The target is a bacterial lipocalin-like domain-containing protein: MDPLLQHWIHSHEEDTDTEMVFRPASFNFPPARGRKGFELSPDGALIDYGIGPADRRQQTSGKWKRTGDDLTLDAGARRVLKIVSVSNDRLVAKK

The starting binder is a nanobody, numbered sequentially along its chain, as is the target: DVQLQASGGGSVQAGGSLRLSCVASQNISRFNVVGWYRQVPGSQRERVALIINGVISYAGSVEGRFTISRDNAKNSIYLQMNNLKPEDSAVYYCRAWSIDGYWGQGTQVTVSS

Backbone model:
């Protein structure tokens, strides 16, 4: 199975100055006021999990693709994450 | 308030080892995250190693050389640093937190080539 195909949540505690770290949604995250994330489906479907007004969870549908190390996420606003490494339990991308 | 006291720093030649200790004044088992950061003058503190609800996470630059551990009975957090390099020279700080948390005083590590 492609390790990218799961629900990723930003583990900001693990970030460095240059890298972002994501963990699967099943990870035992410490408490936080809210966490952003995204889910990648095999058919190219993307769900973006954001924090909306009054700290309510929000999700936006979109599309994703990977070209080399570039992971493109398009859910209204397009962003590109440059993948450093990915495994079943950890995704590291450049900021 | 929790007090954290870090110790074990010093000077060592490249390839050497040091063991840092951090003793808390209260029970550290209640914190979701404990770990070590380091800082070189003029830079922000950078993450070295964390234990996040039992899961260990290392910065890539130290993985395979450093080992973090904790001993809840002694209210202590440790960092075993092996195969030290000059770029590991920094002030090392321990930290324990959930949402809010506490920092220890720094302990200087100096690695000479």
């Amino acid at each position: 199975m492609d390790p990218l195909l799961q629900h990723w949540i930003h583990s900001h505690e693990e970030d460095t100055d240059t890298e972002m770290v994501f963990r699967p949604a099943s990870f035992n995250f410490p408490p936080a006021r809210g966490r952003k994330g995204f889910e990648l489906s095999p058919d190219g479907a993307l769900i973006d999990y954001g924090i909306g007004p009054a700290d309510r969870r929000q999700q936006t549908s979109g599309k994703w693709k990977r070209t080399g190390d570039d992971l493109t996420l398009d859910a209204g606003a397009r962003r590109v994450l440059k993948i450093v490494s990915v495994s079943n339990d950890r995704l590291v991308a450049k900021k | 308030d929790v007090q954290l006291q870090a110790s074990g720093g010093g000077s060592v030649q490249a390839g050497g080892s040091l063991r840092l200790s951090c003793v808390a004044s209260q029970n550290i088992s209640r914190f979701n995250v404990v770990g070590w950061y380091r800082q070189v003058p003029g830079s922000q503190r950078e993450r070295v190693a964390l234990i996040i609800n039992g899961v260990i996470s290392y910065a890539g630059s130290v993985e395979g050389r450093f080992t973090i551990s904790r001993d809840n009975a002694k209210n202590s957090i440790y960092l075993q640093m092996n195969n030290l390099k000059p770029e590991d020279s920094a002030v090392y700080y321990c930290r324990a937190w959930s949402i809010d948390g506490y920092w220890g005083q720094g302990t200087q590590v100096t690695v000479s080539s």

Every structure here is a prediction, and every statement about binding is inferred from those predictions without measurement.

The first mutant carries L50A in the binder's CDR2 and is less likely to bind, by the model, than the starting design. L50 rests against E13 in a helix of the target, whereas alanine keeps no lasting contact. Glutamate has a nonpolar stem beneath its charged tip, and a lone methyl group is probably too short to reach it.

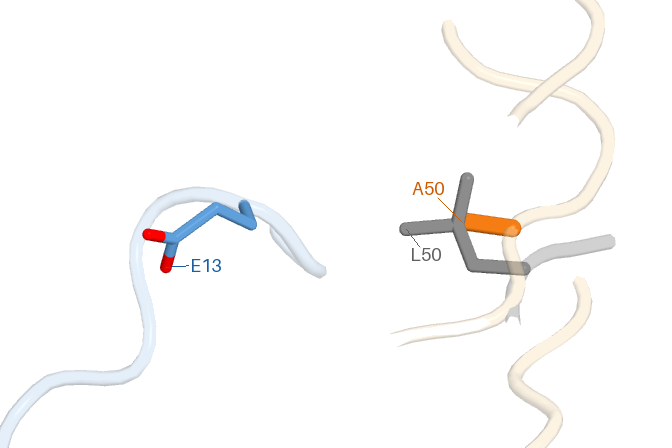
L50A near the target's E13, with the old side chain in gray, the new one in orange and target residues in blue. Throughout, dashed lines are the polar contacts of just the one model drawn; some don't hold up in repeat predictions, and the text doesn't count them.

Combining S57N in CDR2 with W97R in CDR3 makes binding much less likely in the model. In the current lead, still the starting design, S57 hydrogen-bonds to the target's E14 and W97 lies against its E13. The mutant cannot be placed reliably on the target. Arginine might seem a natural partner for glutamate, but it gives up tryptophan's broad ring, and either edit could be responsible.

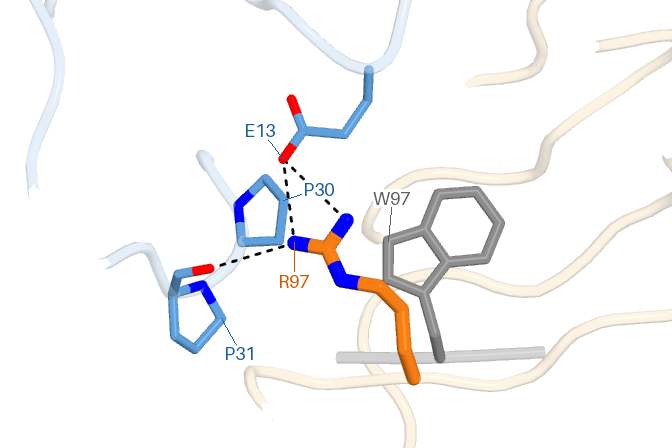
W97R, with the target's E13, P30 and P31.

With N32R in CDR1, the predicted chance of binding falls sharply. N32 sits against the target's loop prolines P30 and P31, and with arginine the model finds no dependable arrangement. Proline rings offer nothing to balance a charge, so a long, charged side chain may fit poorly here.

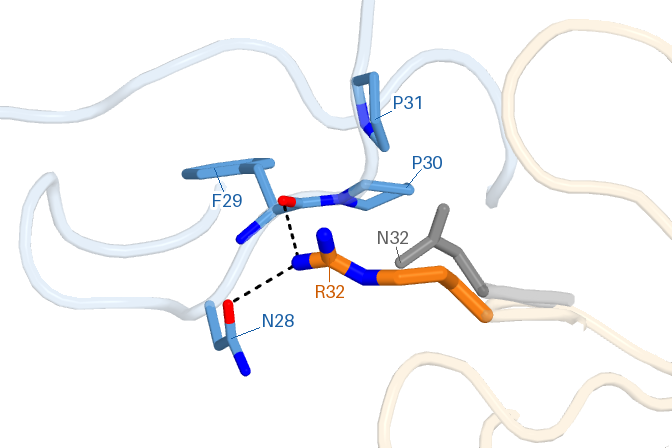
N32R beside the target's loop from N28 to P31.

The S57T mutant is less likely to bind, according to the model. Threonine touches the target's E14 and hydrogen-bonds to it just as serine does, so the contacts do not explain the decline.

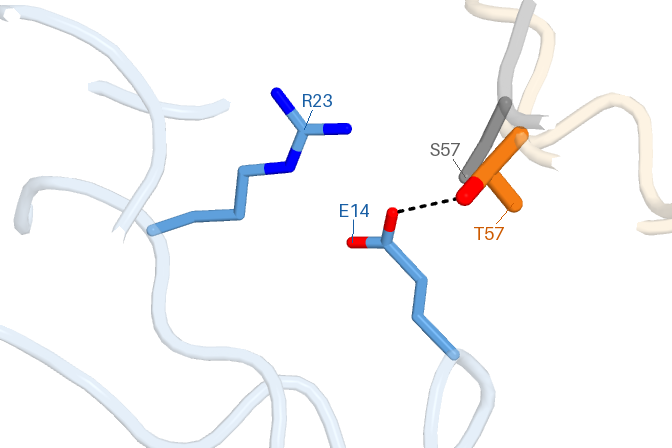
S57T, with the target's E14 and R23.

Next come S57I and the CDR3 edit G101I, which together leave the nanobody far less likely to bind in the prediction. Isoleucine cannot make the side-chain hydrogen bond that S57 offers the target's E14. G101 has no stable target contact, but replacing a glycine may restrict the shapes its loop can take. The mutant's placement is uncertain, and the effects cannot be separated.

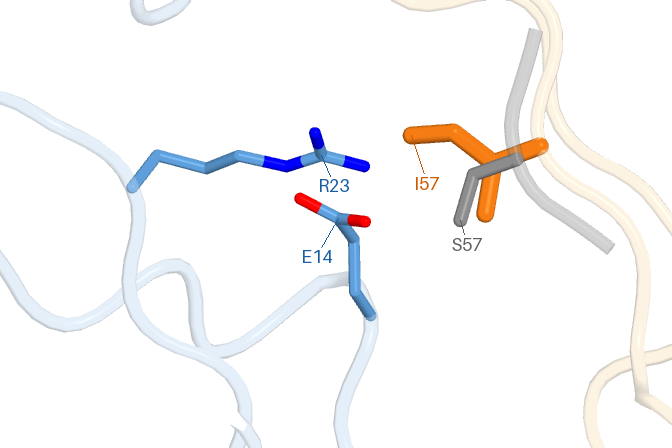
S57I, with the target's E14 and R23.

L50H gives a mutant that the model considers much less likely to bind. The leucine contact with the target's E13 gives way to a complex with no trustworthy geometry. Histidine has bulk but is polar, so this result and the alanine one suggest that position 50 prefers a substantial nonpolar side chain.

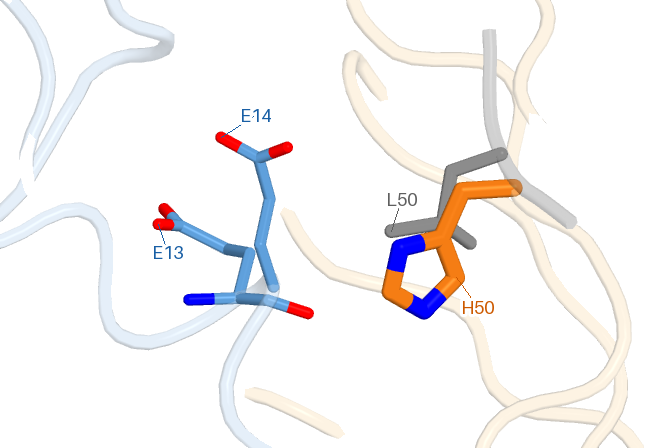
L50H near the target's E13 and E14.

For V33H in CDR1, the modelled likelihood of binding drops steeply. V33 makes a compact nonpolar contact with the target's P30. A larger, polar ring may be hard to accommodate there, although the mutant's position is too uncertain to show a particular clash.

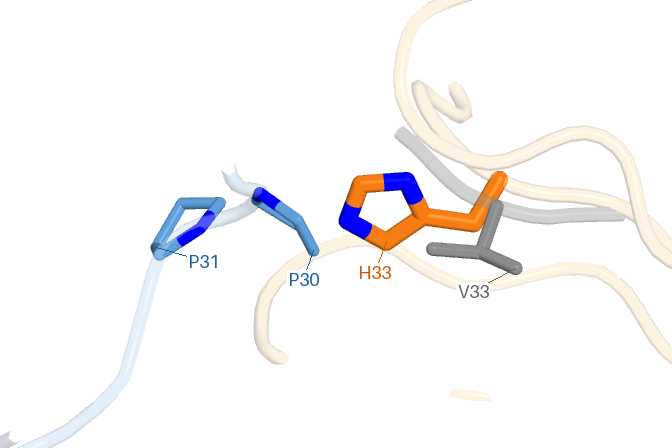
V33H laid onto the current lead's pose, with the target's P30 and P31.

The CDR3 edit I99L makes the nanobody more likely to bind, by the model. Isoleucine touches the target's P31, while leucine touches both P31 and A32. These side chains are the same size, but leucine branches farther from the backbone, which plausibly lets it follow this nonpolar stretch of loop more closely. The mutant becomes the current lead, and L99 is carried forward.

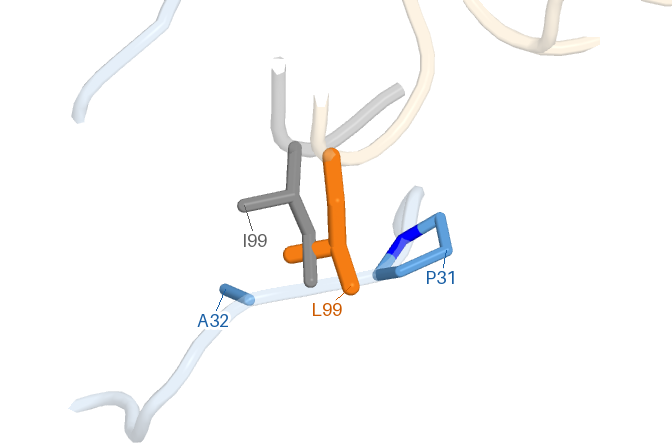
I99L beside the target's P31 and A32.

A mutant with N53S and A59S, both in CDR2, is predicted to be much less likely to bind. Like asparagine, S53 touches the target's N28 and hydrogen-bonds to its backbone. Position 59 stays out of regular contact with either side chain, and the binder's I52 even gains a contact with the target's E13. The contacts do not account for so large a loss.

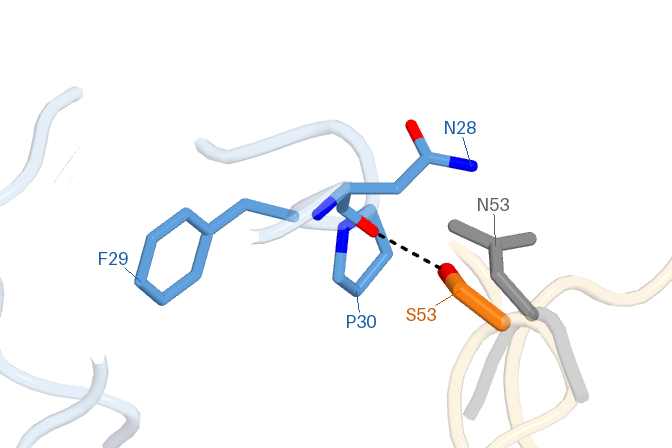
N53S, with the target's N28, F29 and P30.

L99F lowers the predicted likelihood of binding. Phenylalanine meets the same target residues as leucine, P31 and A32, so its extra bulk brings no new partner. A flat ring may match this surface less well, but the contacts alone do not show why.

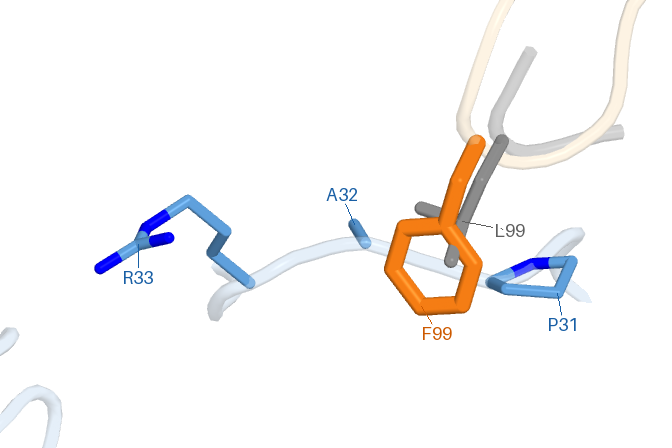
L99F, with the target's P31, A32 and R33.

When L50F and S57W are made together in CDR2, the model finds binding more likely. Position 50 shifts its contact from the target's E13 to E14. Position 57 gives up its hydrogen bond to E14 and instead lies against R90 on a target strand, where an aromatic ring is a chemically suitable partner for arginine.

The change spreads across the interface. The binder's V33 moves from the target's P30 to E13, and framework residue Y37 gains hydrogen bonds to the backbone of the target's E13 and D15. Meanwhile, the binder's N32 loses the target's P31, and I52 loses P30. The nanobody appears to settle differently against the helix, though neither edit can be credited alone. Both are kept in the current lead.

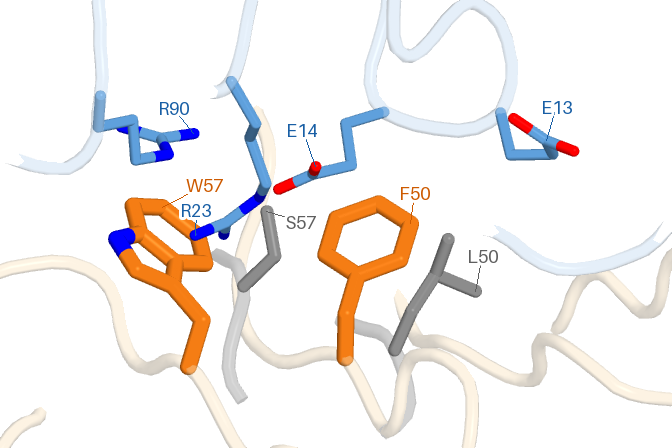
L50F and S57W, with the target's E13, E14, R23 and R90.

Pairing N53S with L99M yields a mutant far less likely to bind, by the model. Serine keeps the hydrogen bond to the backbone of the target's N28 but loses the contact that N53 now makes with P30. Methionine still covers the target's P31 and A32, yet the backbone hydrogen bond from position 99 to the target's R33 disappears, as does the bond from the binder's W97 to the E13 backbone. N53S has now appeared in two mutants that fare much worse, which makes it suspect without isolating it.

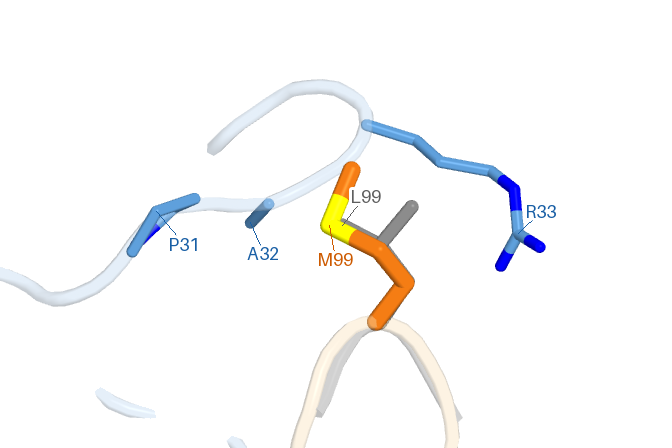
L99M, with the target's P31, A32 and R33.

V55T in CDR2 raises the modelled chance of binding. Threonine has nearly the shape of valine and keeps its contact with the target's F27. The gain appears at the binder's nearby N53, which now lies against the target's N28 and forms further hydrogen bonds to it through both backbone and side chain. Exchanging a methyl for a hydroxyl may help this turn of CDR2 adopt a more suitable shape. T55 joins the current lead.

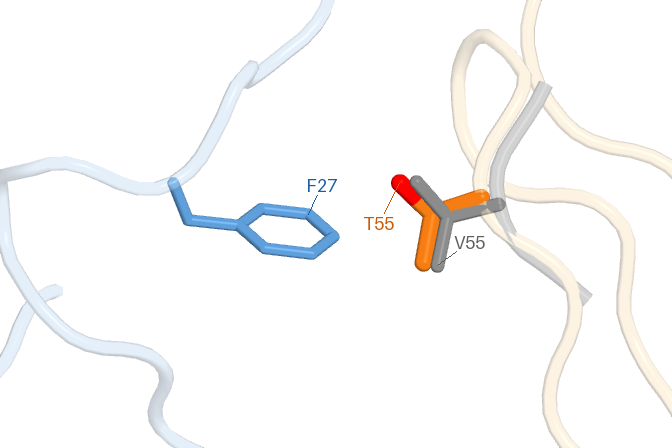
V55T beside the target's F27.

The CDR1 edits N32M and V33R together make predicted binding much less likely. In the current lead, N32 touches the target's P30 and V33 touches its E13, but the model cannot settle on a placement for the mutant. The nearby glutamate does not ensure that an arginine will help. Both new side chains are longer and may crowd the site, as suspected for the earlier edits at these positions.

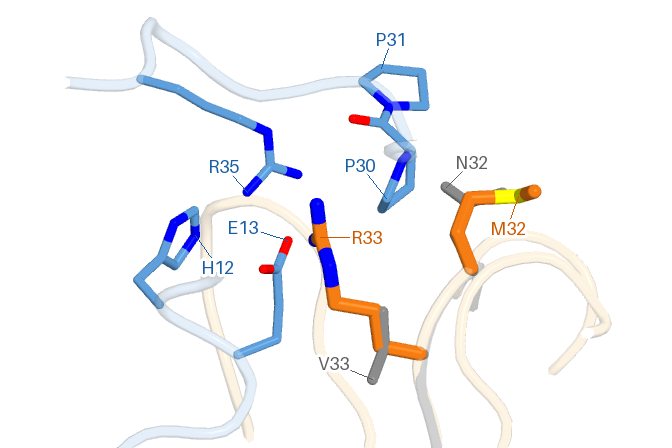
N32M and V33R laid onto the current lead's pose, with the target's H12, E13, P30, P31 and R35.

With T55W, the nanobody is less likely to bind in the model. Tryptophan keeps the contact with the target's F27 and also reaches R23, while the binder's I52 regains the target's P30. However, N53 loses the interactions with the target's N28 that arrived with threonine. Across valine, threonine and tryptophan, the best outcome coincides with those interactions, suggesting that they matter more than added surface at position 55.

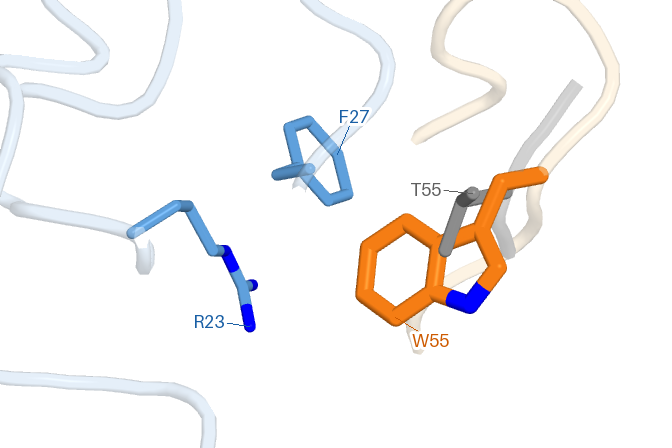
T55W, with the target's R23 and F27.

I52W, also in CDR2, is far less likely to bind, as the model sees it. I52 touches both E14 in the target's helix and F27 in its loop, bridging the two. With tryptophan no reliable complex emerges, perhaps because the ring is too large for the space between them.

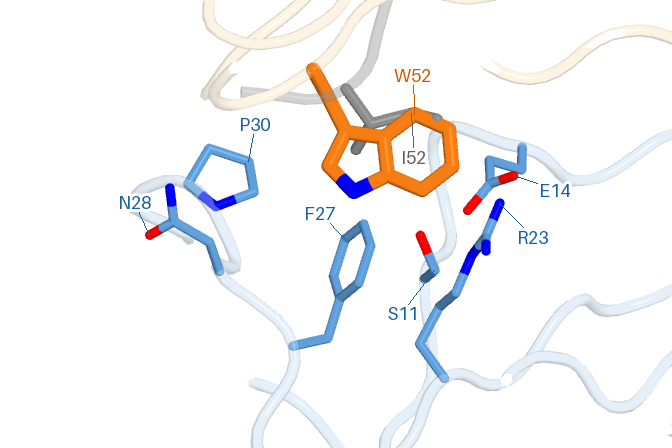
I52W laid onto the current lead's pose, with target residues including E14, F27 and P30.

The model also rates a mutant carrying V33K and I52A much less likely to bind. Lysine brings length and charge where valine meets the target's E13, and alanine removes most of the side chain spanning the target's E14 and F27. Either could explain why the mutant's position is unresolved.

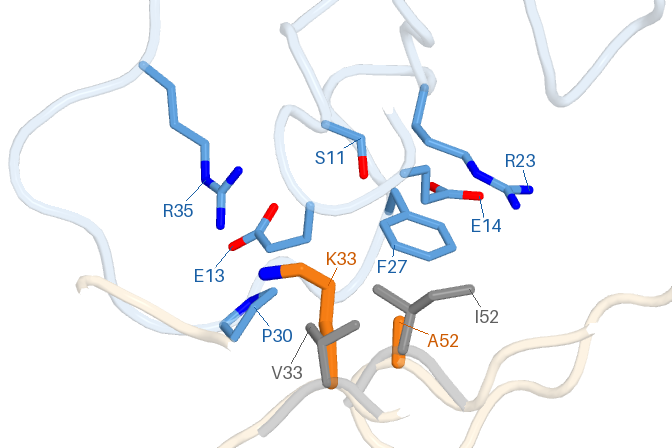
V33K and I52A laid onto the current lead's pose, with target residues including E13, E14 and F27.

I52L reduces the predicted likelihood of binding by a wide margin. Leucine still touches the target's E14 but no longer its F27. The binder's T55 also loses F27, W97 loses its hydrogen bond to the target's E13 backbone, and L99 loses its backbone bond to the target's R33. The same exchange that helps at position 99 thus hurts here, where isoleucine's particular branching seems to keep the wider interface aligned.

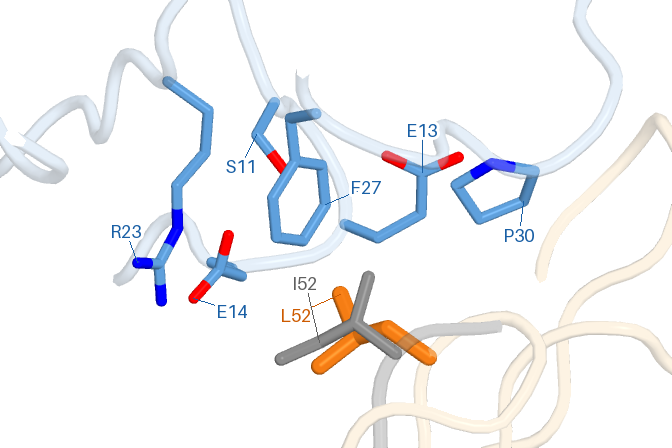
I52L, with target residues including E13, E14, F27 and P30.

The N53G mutant is less likely to bind, by the model. N53 hydrogen-bonds to the target's N28 and to the backbone of N28 and F29, and it also rests against P30. Glycine only grazes F27 and N28. The binder's V33 and I52 pick up contacts with P30, but W97 loses its hydrogen bond to the target's E13 backbone. The new nonpolar contacts apparently do not make up for the lost polar network.

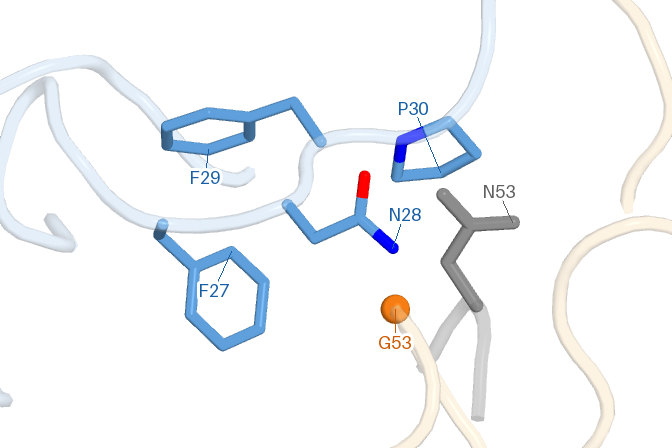
N53G beside the target's loop from F27 to P30.

The best design overall carries L50F, V55T, S57W and I99L. By the model, it is far more likely to bind than the starting nanobody, and its interface is predicted with confidence.

Its sequence is: DVQLQASGGGSVQAGGSLRLSCVASQNISRFNVVGWYRQVPGSQRERVAFIINGTIWYAGSVEGRFTISRDNAKNSIYLQMNNLKPEDSAVYYCRAWSLDGYWGQGTQVTVSS

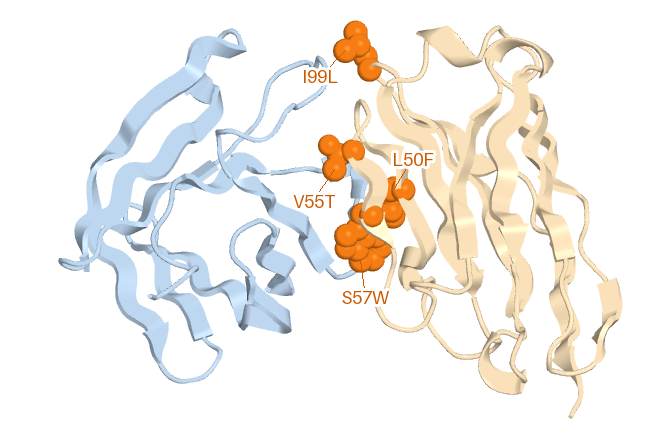
The final complex, with the target in pale blue, the binder in pale orange and side chains that differ from the start as orange spheres.

For this target, the predictions favor a binder that holds both the helix around E13 and E14 and the loop from F27 to R33. On the helix side, the binder's V33, F50 and W97 supply nonpolar surface, while Y37, R47 and W97 hydrogen-bond to the target's backbone. The binder's I52 bridges helix and loop, and its W57, favored together with F50, extends the contact to the target's R90.

Along the loop, the predictions favor asparagine at binder position 53 for hydrogen bonding, threonine at 55 against the target's F27, compact N32 against its P30, and leucine at 99 beside its A32. Further polar contacts, not tested by any edit, link the binder's Q44 to the target's T18, with salt bridges from R47 to the target's E19 and from D100 to the target's R33. The binder's R47 also lies near the like charge of the target's R90.

The predictions argue against long or charged side chains at binder positions 32 and 33, a tiny or polar one at 50, reshaping I52, shortening N53, and aromatic bulk at 55 or 99. Every mutant that adds arginine or lysine near the target's glutamates fares much worse, though each also carries another edit. What the model appears to favor is a close nonpolar fit that preserves the hydrogen bonds to the target's backbone.